# Designing a minibinder for a STAS domain

The target is a STAS domain-containing protein from Methylophilaceae.

Target sequence: MQIIQKEDAWHLSGDLVVKNITQVLDASKLLEMPANLQLDFAEVSEVDTSAISLILEFQRRAIQQHTQVIVLNVPDNLLSLMQLYGVETFIVRS

Starting minibinder: MSEEEIKEAEKRQFENMRPLLGGVIGAFGPLVIKAKTASPEERRKLLKQLKRLYKMAEDNAEYVKSEEYRKELKKILEEAYEESKKKIQ

Structure prediction before any mutation:
């Protein structure tokens, strides 16, 4: 499983790329979003822009549920993509 | 894989891709709001950012294998993009 919930954290792992991102999104539907979701990228390897799309969808879902998302352990390759696409200001990171 | 299994896989791919793109479309809103008090130069930057988000989502949608579903997703994206672009201009 590329997404696992432990308390207030969702731990992502492996590659987050377009060919498998919808499976990760689908699996997330089984999880309850905590009030202060920590979205942890520590075990993530390869990414493409679909990883950004995934974060934005979790943020949209959080707004609808009156929760908030903080993204943890953003890898350098994902940060570079966020900067390239100008979305860094939309994503709350720690 | 049978034809029925292929159609179900394509439908599931569409149903999961649609909310993924919905997240990106949701990010258009803050740009529109920011544009209401933006200078002409800031509005030009916001339009560039909007286009980058739109193209990002369009590239994600290209992975959807069904031509019919892919066309539907792109229509949804284009309509949202054009609406937001008009509001920022």
């Amino acid at each position: 499983m590329q997404i696992i919930q432990k308390e207030d954290a969702w731990h992502l792992s492996g590659d987050l790329v377009v060919k498998n991102i919808t499976q990760v999104l689908d699996a997330s539907k089984l999880l309850e979003m905590p009030a202060n979701l920590q979205l942890d990228f520590a075990e993530v390897s390869e990414v493409d822009t679909s990883a950004i799309s995934l974060i934005l969808e979790f943020q949209r879902r959080a707004i609808q549920q009156h929760t908030q998302v903080i993204v943890l352990n953003v890898p350098d390759n994902l940060l570079s993509l966020m900067q390239l696409y100008g979305v860094e200001t939309f994503i709350v990171r720690s | 894989m049978s034809e029925e299994e292929i159609k179900e896989a394509e439908k599931r791919q569409f149903e999961n891709m649609r909310p993924l793109l919905g997240g990106v479309i949701g990010a258009f809103g803050p740009l529109v709001i920011k544009a209401k008090t933006a200078s002409p130069e800031e509005r030009r930057k916001l339009l560039k950012q909007l286009k980058r988000l739109y193209k990002m989502a369009e590239d994600n949608a290209e992975y959807v294998k069904s031509e019919e579903y892919r066309k539907e997703l792109k229509k949804i994206l284009e309509e949202a993009y054009e609406e937001s672009k008009k509001k920022i201009q």

All structures and binding outcomes here are computed predictions, not experimental measurements.

## Contacts along both binder helices

Problem 1. Determine whether predicted binding rises when the starting design takes P19H/L20V/M56V.

Solution. No, it falls sharply, and the start remains the running best. In the binder's first helix, Leu20 lies against target Ile21, Leu25, Ser53 and Leu54, whereas the shorter valine keeps only Ile21. His19 loosens proline's contact with target Leu25. In the second helix, Val56 trades target Thr49 for Val87. Thinner packing is a likely cause, although no swap is tested alone.

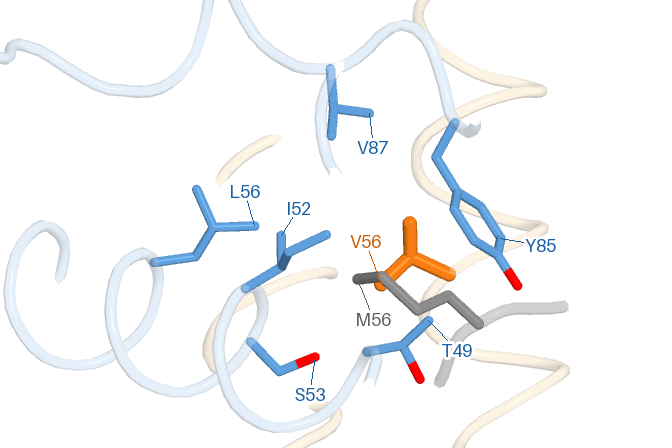
M56V near target Thr49, Ile52, Tyr85 and Val87, with the old side chain gray, the new one orange and target residues blue. These views use one predicted model apiece and draw its polar contacts as dashes; the description keeps to bonds found in a majority of the models.

Problem 2. Does the N16D/G26S/R52K variant hold the target more tightly?

Solution. Seemingly yes: predicted binding improves, and this becomes the running best. Binder Ser26 reaches target Arg60, where glycine made no steady contact. Binder Lys52 preserves the packing on target Tyr85 and adds a hydrogen bond to the Leu84 backbone. These gains may outweigh a drawback of binder Asp16, which loses asparagine's hydrogen bond to target Lys29 and puts negative charge beside target Asp26.

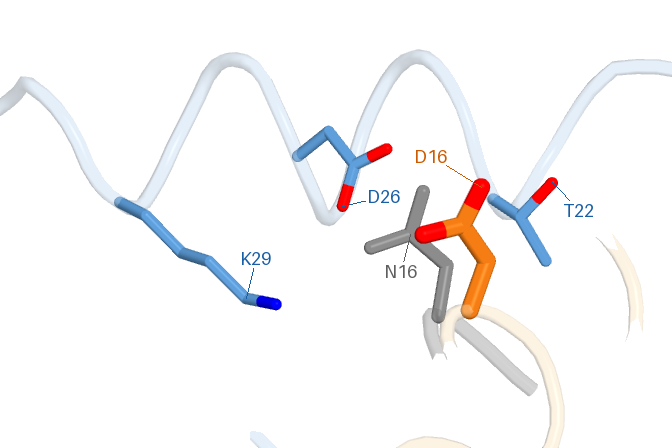
N16D beside target Thr22, Asp26 and Lys29.

Problem 3. Tell me whether D16Q/A27Y/L53V affects how the binder binds the target.

Solution. It seems to: modelled binding weakens, so the step 2 design stays. Binder Gln16 replaces the charge repulsion with hydrogen bonds to target Thr22 and Asp26, and Tyr27 bonds to target Gln59 and the Leu56 backbone. However, Val53 in the second helix only grazes target Val87, and binder Leu20 leaves target Ile21. The new polar contacts apparently cannot repay the lost hydrophobic fit.

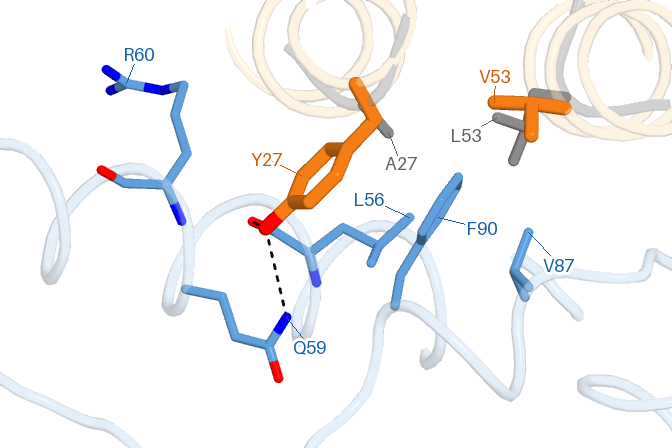
A27Y and L53V among target Leu56, Gln59, Val87 and Phe90.

Problem 4. Determine whether predicted binding rises after G22F/L31R/D59W.

Solution. No, it falls, and the swaps are dropped. Binder Phe22 gains contact with target Arg60, and Trp59 with target Val18 and Asp48. Arg31 exchanges leucine's packing on target Phe90 for a hydrogen bond to the backbone of Gly86, in a target loop. Meanwhile binder Gln49 loses its own bond there, Gly23 its bond to target Glu57, and Leu20 its contact with target Ile21. The larger side chains may disturb the existing fit.

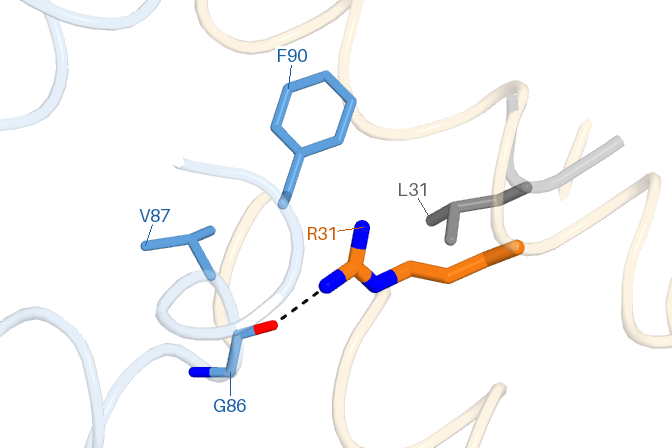
L31R beside target Gly86, Val87 and Phe90.

## The surface around target Thr49, Ser53 and Tyr85

Problem 5. Does the D16G/Q49N/N60Q variant hold the target more tightly?

Solution. Seemingly yes: its computed grip strengthens, making it the running best. Gly16 removes the binder's negative charge near target Asp26. In the second helix, Asn49 keeps the hydrogen bond to target Gly86 and now packs there instead of on Phe90. Gln60, one carbon longer than asparagine, retains the bonds to target Thr49 and Ser53 and also reaches the Thr49 backbone. Binder Ala27 gains contact with target Leu56. Any of these could contribute.

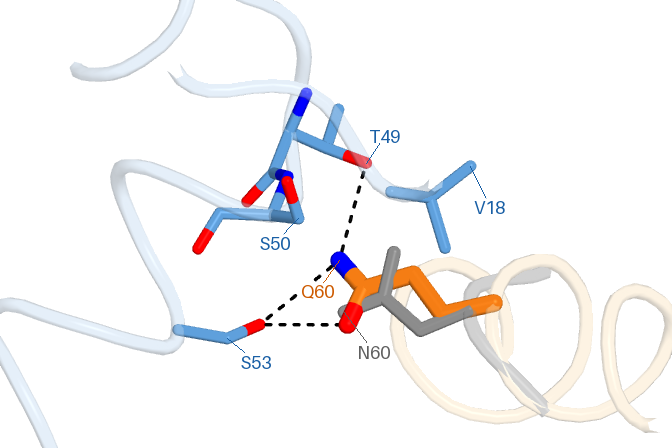
N60Q beside target Thr49, Ser50 and Ser53.

Problem 6. Tell me whether L20M/K34R/Q60L affects binding.

Solution. It seems to: predicted binding weakens greatly, so the step 5 design stays. Binder Met20 keeps all of leucine's partners, and Arg34 is as peripheral as lysine was. The clearest change is at binder position 60, where leucine still touches target Ser50 but cannot hydrogen-bond to Thr49 or Ser53. Covering these hydroxyl groups without offering a polar partner is plausibly costly.

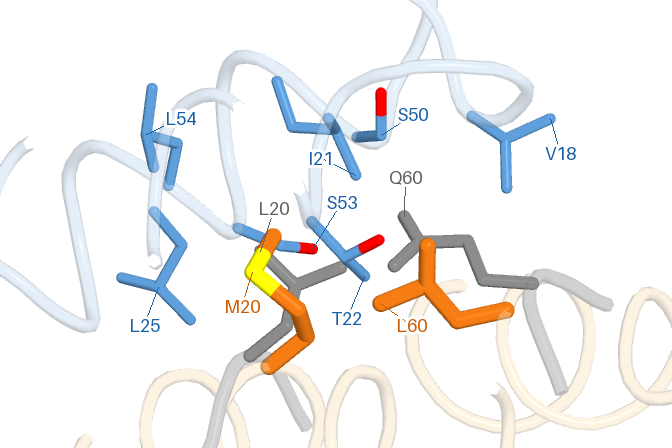
L20M and Q60L near target Ile21, Leu25, Ser50, Ser53 and Leu54.

Problem 7. Determine whether predicted binding rises after P19A/L31M/K52R.

Solution. No, it stays about level, and the running best is unchanged. Binder Ala19 loosens the contact with target Leu25, but the other swaps preserve their roles. Met31 supplies a nonpolar surface for target Phe90, as leucine does. Arg52, like lysine, bonds to the target's Leu84 backbone and rests on Tyr85, suggesting that either long, basic side chain serves.

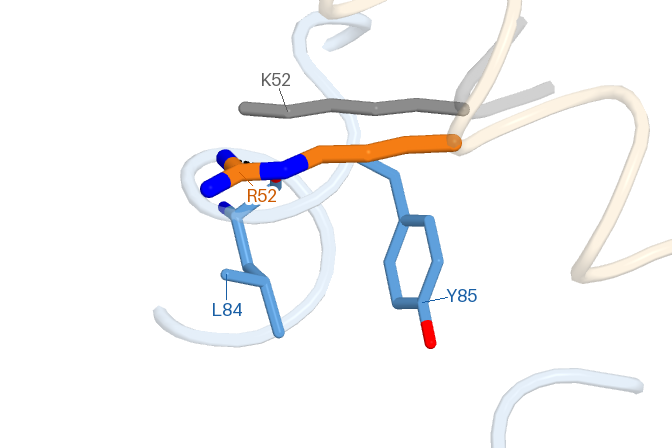
K52R beside target Leu84 and Tyr85.

## The first helix against target Leu25 and Glu57

Problem 8. Does the L20N/G23Y/S26E variant hold the target more tightly?

Solution. Seemingly not; its modelled grip loosens severely, and it is discarded. Polar Asn20 contacts only target Ser53, giving up Ile21, Leu25 and Leu54. Tyr23 lies on target Leu25, Ser53 and Glu57 but loses glycine's backbone hydrogen bond to Glu57. Binder Val24 and Ala27 also lose their packing, as though the helix were displaced. A new salt bridge from binder Glu26 to target Arg60 does not rescue the combination.

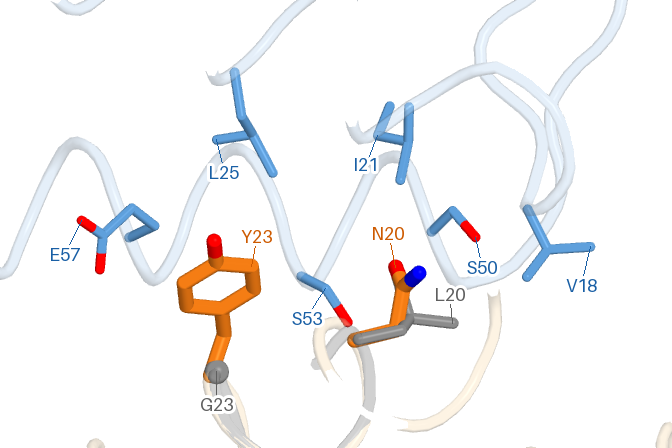
L20N and G23Y near target Ile21, Leu25, Ser53 and Glu57, with the old binder laid onto the new pose.

Problem 9. Tell me whether M17H/L20S/Y63L affects binding.

Solution. It seems to: computed binding is much weaker, and nothing is kept. Binder position 17 stays marginal as histidine, while Leu63 keeps target Val18 but loses tyrosine's contact with Lys19. Small, polar Ser20 merely brushes target Leu25 and Ser53. As with valine and asparagine there, a steep drop accompanies the loss of binder Leu20's packing, suggesting that this patch needs a sizeable hydrophobic side chain.

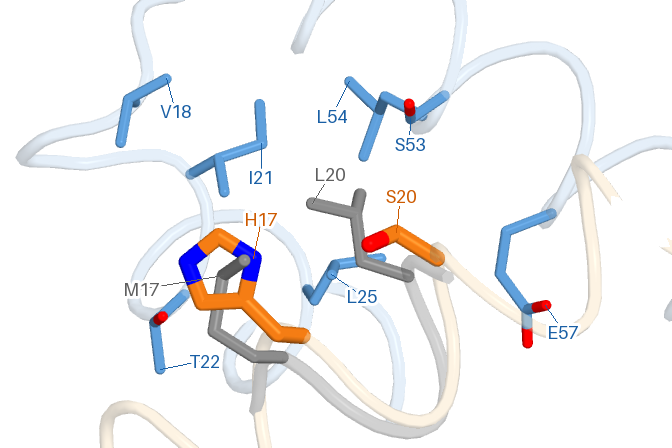
L20S and M17H near target Val18, Ile21, Leu25, Ser53 and Leu54.

## The patch around target Val87 and Phe90

Problem 10. Determine whether predicted binding rises after L31M/N49H/L53F.

Solution. No, it falls steeply, and the running best stands. The complex cannot be modelled with confidence, so the new contacts are unknown. Beforehand, binder Leu31, Asn49 and Leu53 meet target Phe90, Gly86 and Val87, respectively. Met31 is tolerated in step 7, so suspicion falls on the rings at positions 49 and 53, which might crowd this patch.

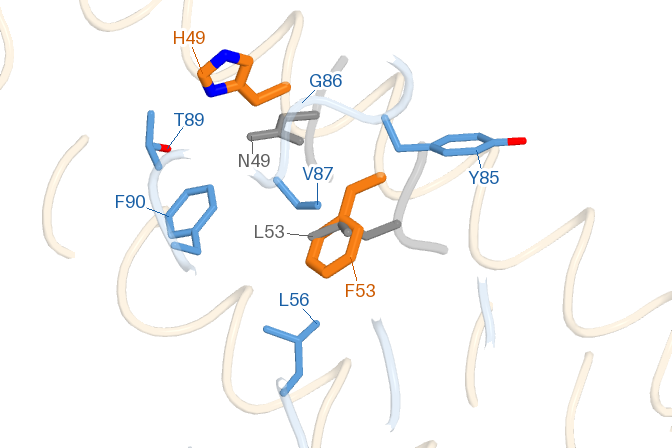
N49H and L53F with target Tyr85, Gly86, Val87 and Phe90.

Problem 11. Does the E15Q/A27I/M56S variant hold the target more tightly?

Solution. Seemingly not; its predicted grip stays similar, so it is not adopted. Binder Gln15 hardly reaches the target. Ile27 adds target Val87 to alanine's partners, Leu56 and Phe90, while the smaller Ser56 keeps target Thr49 and Tyr85 but loses Ile52. Elsewhere, binder Lys34 gains a hydrogen bond to target Thr89, and Gln60 loses its bond to the target's Thr49 backbone. Gains and losses may cancel.

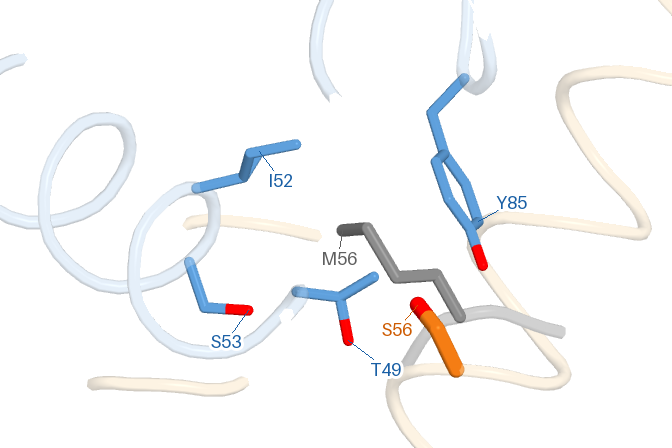
M56S near target Thr49, Ile52 and Tyr85.

## Around target Glu57, Arg60 and Tyr85

Problem 12. Tell me whether E15K/P19G/G23S affects binding.

Solution. It seems to: modelled binding weakens, and the swaps are set aside. Binder position 15 remains out of contact. Gly19 gives up proline's packing on target Leu25, and Ser23 bonds to target Glu57 through its side chain instead of its backbone. Binder Leu20 also loses target Leu54. Even a small side chain at position 23 may shift the helix, though the flexible glycine at 19 could share the blame.

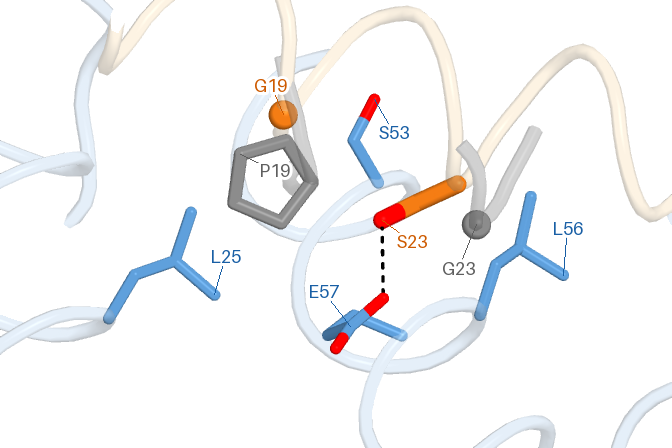
G23S and P19G beside target Leu25, Ser53, Leu56 and Glu57.

Problem 13. Determine whether predicted binding rises after G22Q/K34R/K52Y.

Solution. No, it stays roughly flat, leaving the running best in place. Binder Gln22 gains contact with target Arg60, and Arg34 remains at the fringe. Tyr52 still lies against target Tyr85 but lacks lysine's hydrogen bond to the Leu84 backbone. That bond therefore looks dispensable, at least alongside these swaps.

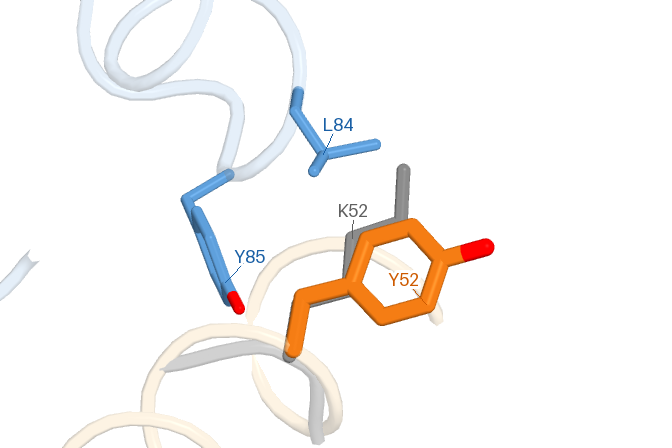
K52Y beside target Leu84 and Tyr85.

Problem 14. Does the G23A/N49D/Y63N variant hold the target more tightly?

Solution. Seemingly not; its computed grip loosens, and it is not carried forward. Binder Ala23 touches target Leu56 and Glu57 but forfeits the backbone hydrogen bond. Asp49 loses steady contact with the target, perhaps because a carboxylate cannot donate a hydrogen bond to Gly86 as an amide can. The shorter Asn63 keeps target Val18 but loses Lys19. With several contacts weakened together, no single cause stands out.

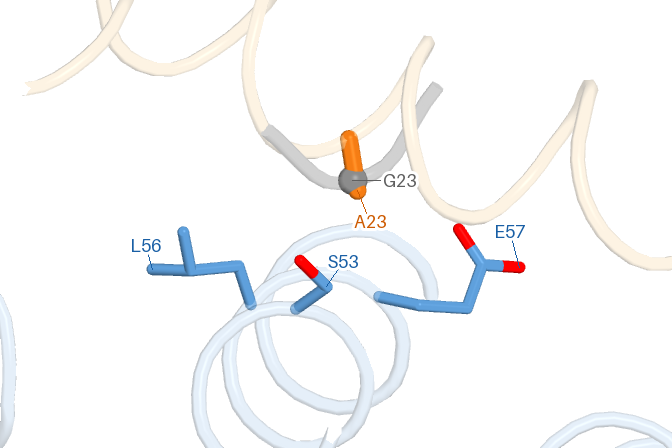
G23A beside target Ser53, Leu56 and Glu57.

Problem 15. Tell me whether E8A/G22E/R43K affects binding.

Solution. It doesn't appear to: the prediction is about the same, and the running best stays. Binder positions 8 and 43 have no steady target contact before or after. Glu22 rests against target Arg60 but forms no salt bridge, despite the opposite charges. Like glutamine at this position, it adds contact without evident benefit.

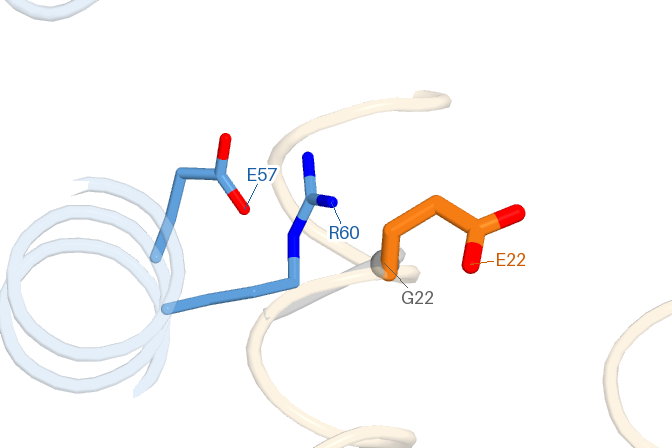
G22E near target Glu57 and Arg60.

## The first helix against target Leu56 and Phe90

Problem 16. Determine whether predicted binding rises after S26T/A27Q/L53A.

Solution. No, it falls, and the variant is dropped. Binder Thr26 keeps the contact with target Arg60, and Gln27 those with target Leu56 and Phe90. In the second helix, Ala53 is too short to pack properly on target Val87, echoing valine in step 3. That gap may explain the decline, though binder Gly23 also loses its bond to target Glu57.

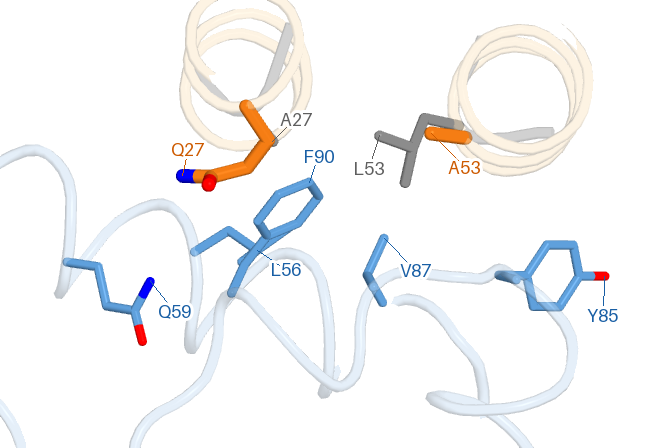
A27Q and L53A among target Leu56, Tyr85, Val87 and Phe90.

Problem 17. Does the G16D/A27Y/K52Y variant hold the target more tightly?

Solution. Seemingly not; its predicted grip loosens greatly, and it is rejected. Binder Asp16 restores the repulsion with target Asp26, and Tyr52 loses the bond to target Leu84, a loss tolerated in step 13. Tyr27 bonds to target Gln59, but binder Leu20 leaves target Ile21 and Leu54, and Gly23 releases target Glu57. Both variants carrying Tyr27 reduce Leu20's packing, so the bulky ring may lever the helix away.

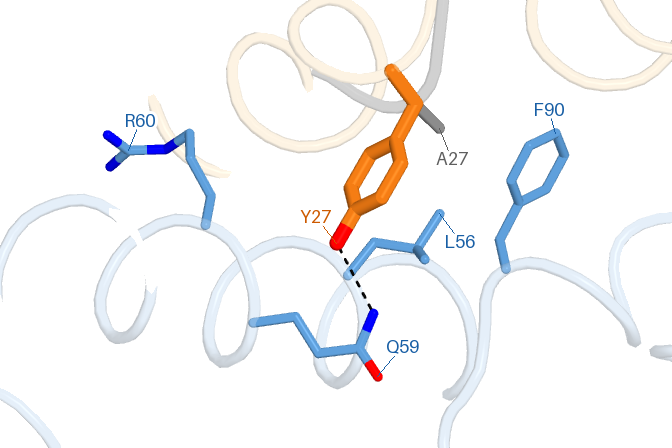
A27Y among target Leu56, Gln59, Arg60 and Phe90.

## What this target wants from a binder

The best design overall comes from step 5. It differs from the start by N16G/G26S/Q49N/R52K/N60Q, is predicted to bind better, and has a confidently modelled interface.

Final minibinder: MSEEEIKEAEKRQFEGMRPLLGGVISAFGPLVIKAKTASPEERRKLLKNLKKLYKMAEDQAEYVKSEEYRKELKKILEEAYEESKKKIQ

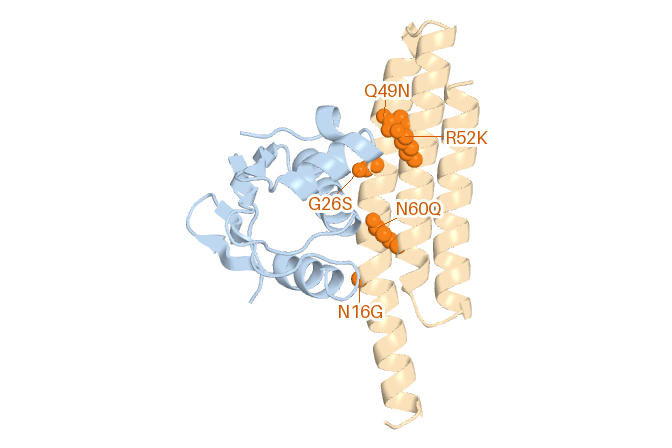
The final complex, with the target pale blue, the binder pale orange and the side chains that differ from the start as orange spheres.

Because the swaps come in groups, preferences at single positions are inferences.

On the binder's first helix, the predictions favor leucine at 20, filling the patch formed by target Ile21, Leu25, Ser53 and Leu54. They also favor Pro19 against target Leu25, and glycine at 23, whose backbone bonds to target Glu57. Serine at 26 meets target Arg60, while modest nonpolar residues suit target Phe90: alanine or isoleucine at 27, and leucine or methionine at 31.

On the second helix, the predictions favor glutamine at 60 for hydrogen bonds to target Thr49 and Ser53, a neutral amide at 49 for target Gly86, and leucine at 53 for target Val87. Binder Lys52 and Met56 cover target Tyr85, with some room for substitution, and Tyr63 covers target Val18 and Lys19.

The predictions argue against short or polar residues at binder position 20, any side chain at 23, tyrosine at 27, smaller or aromatic residues at 53, and a nonpolar residue at 60. Negative charge at 16 or 49 also looks best avoided. Extra contacts at the rim appear to be worth little when they cost the central packing and hydrogen bonds.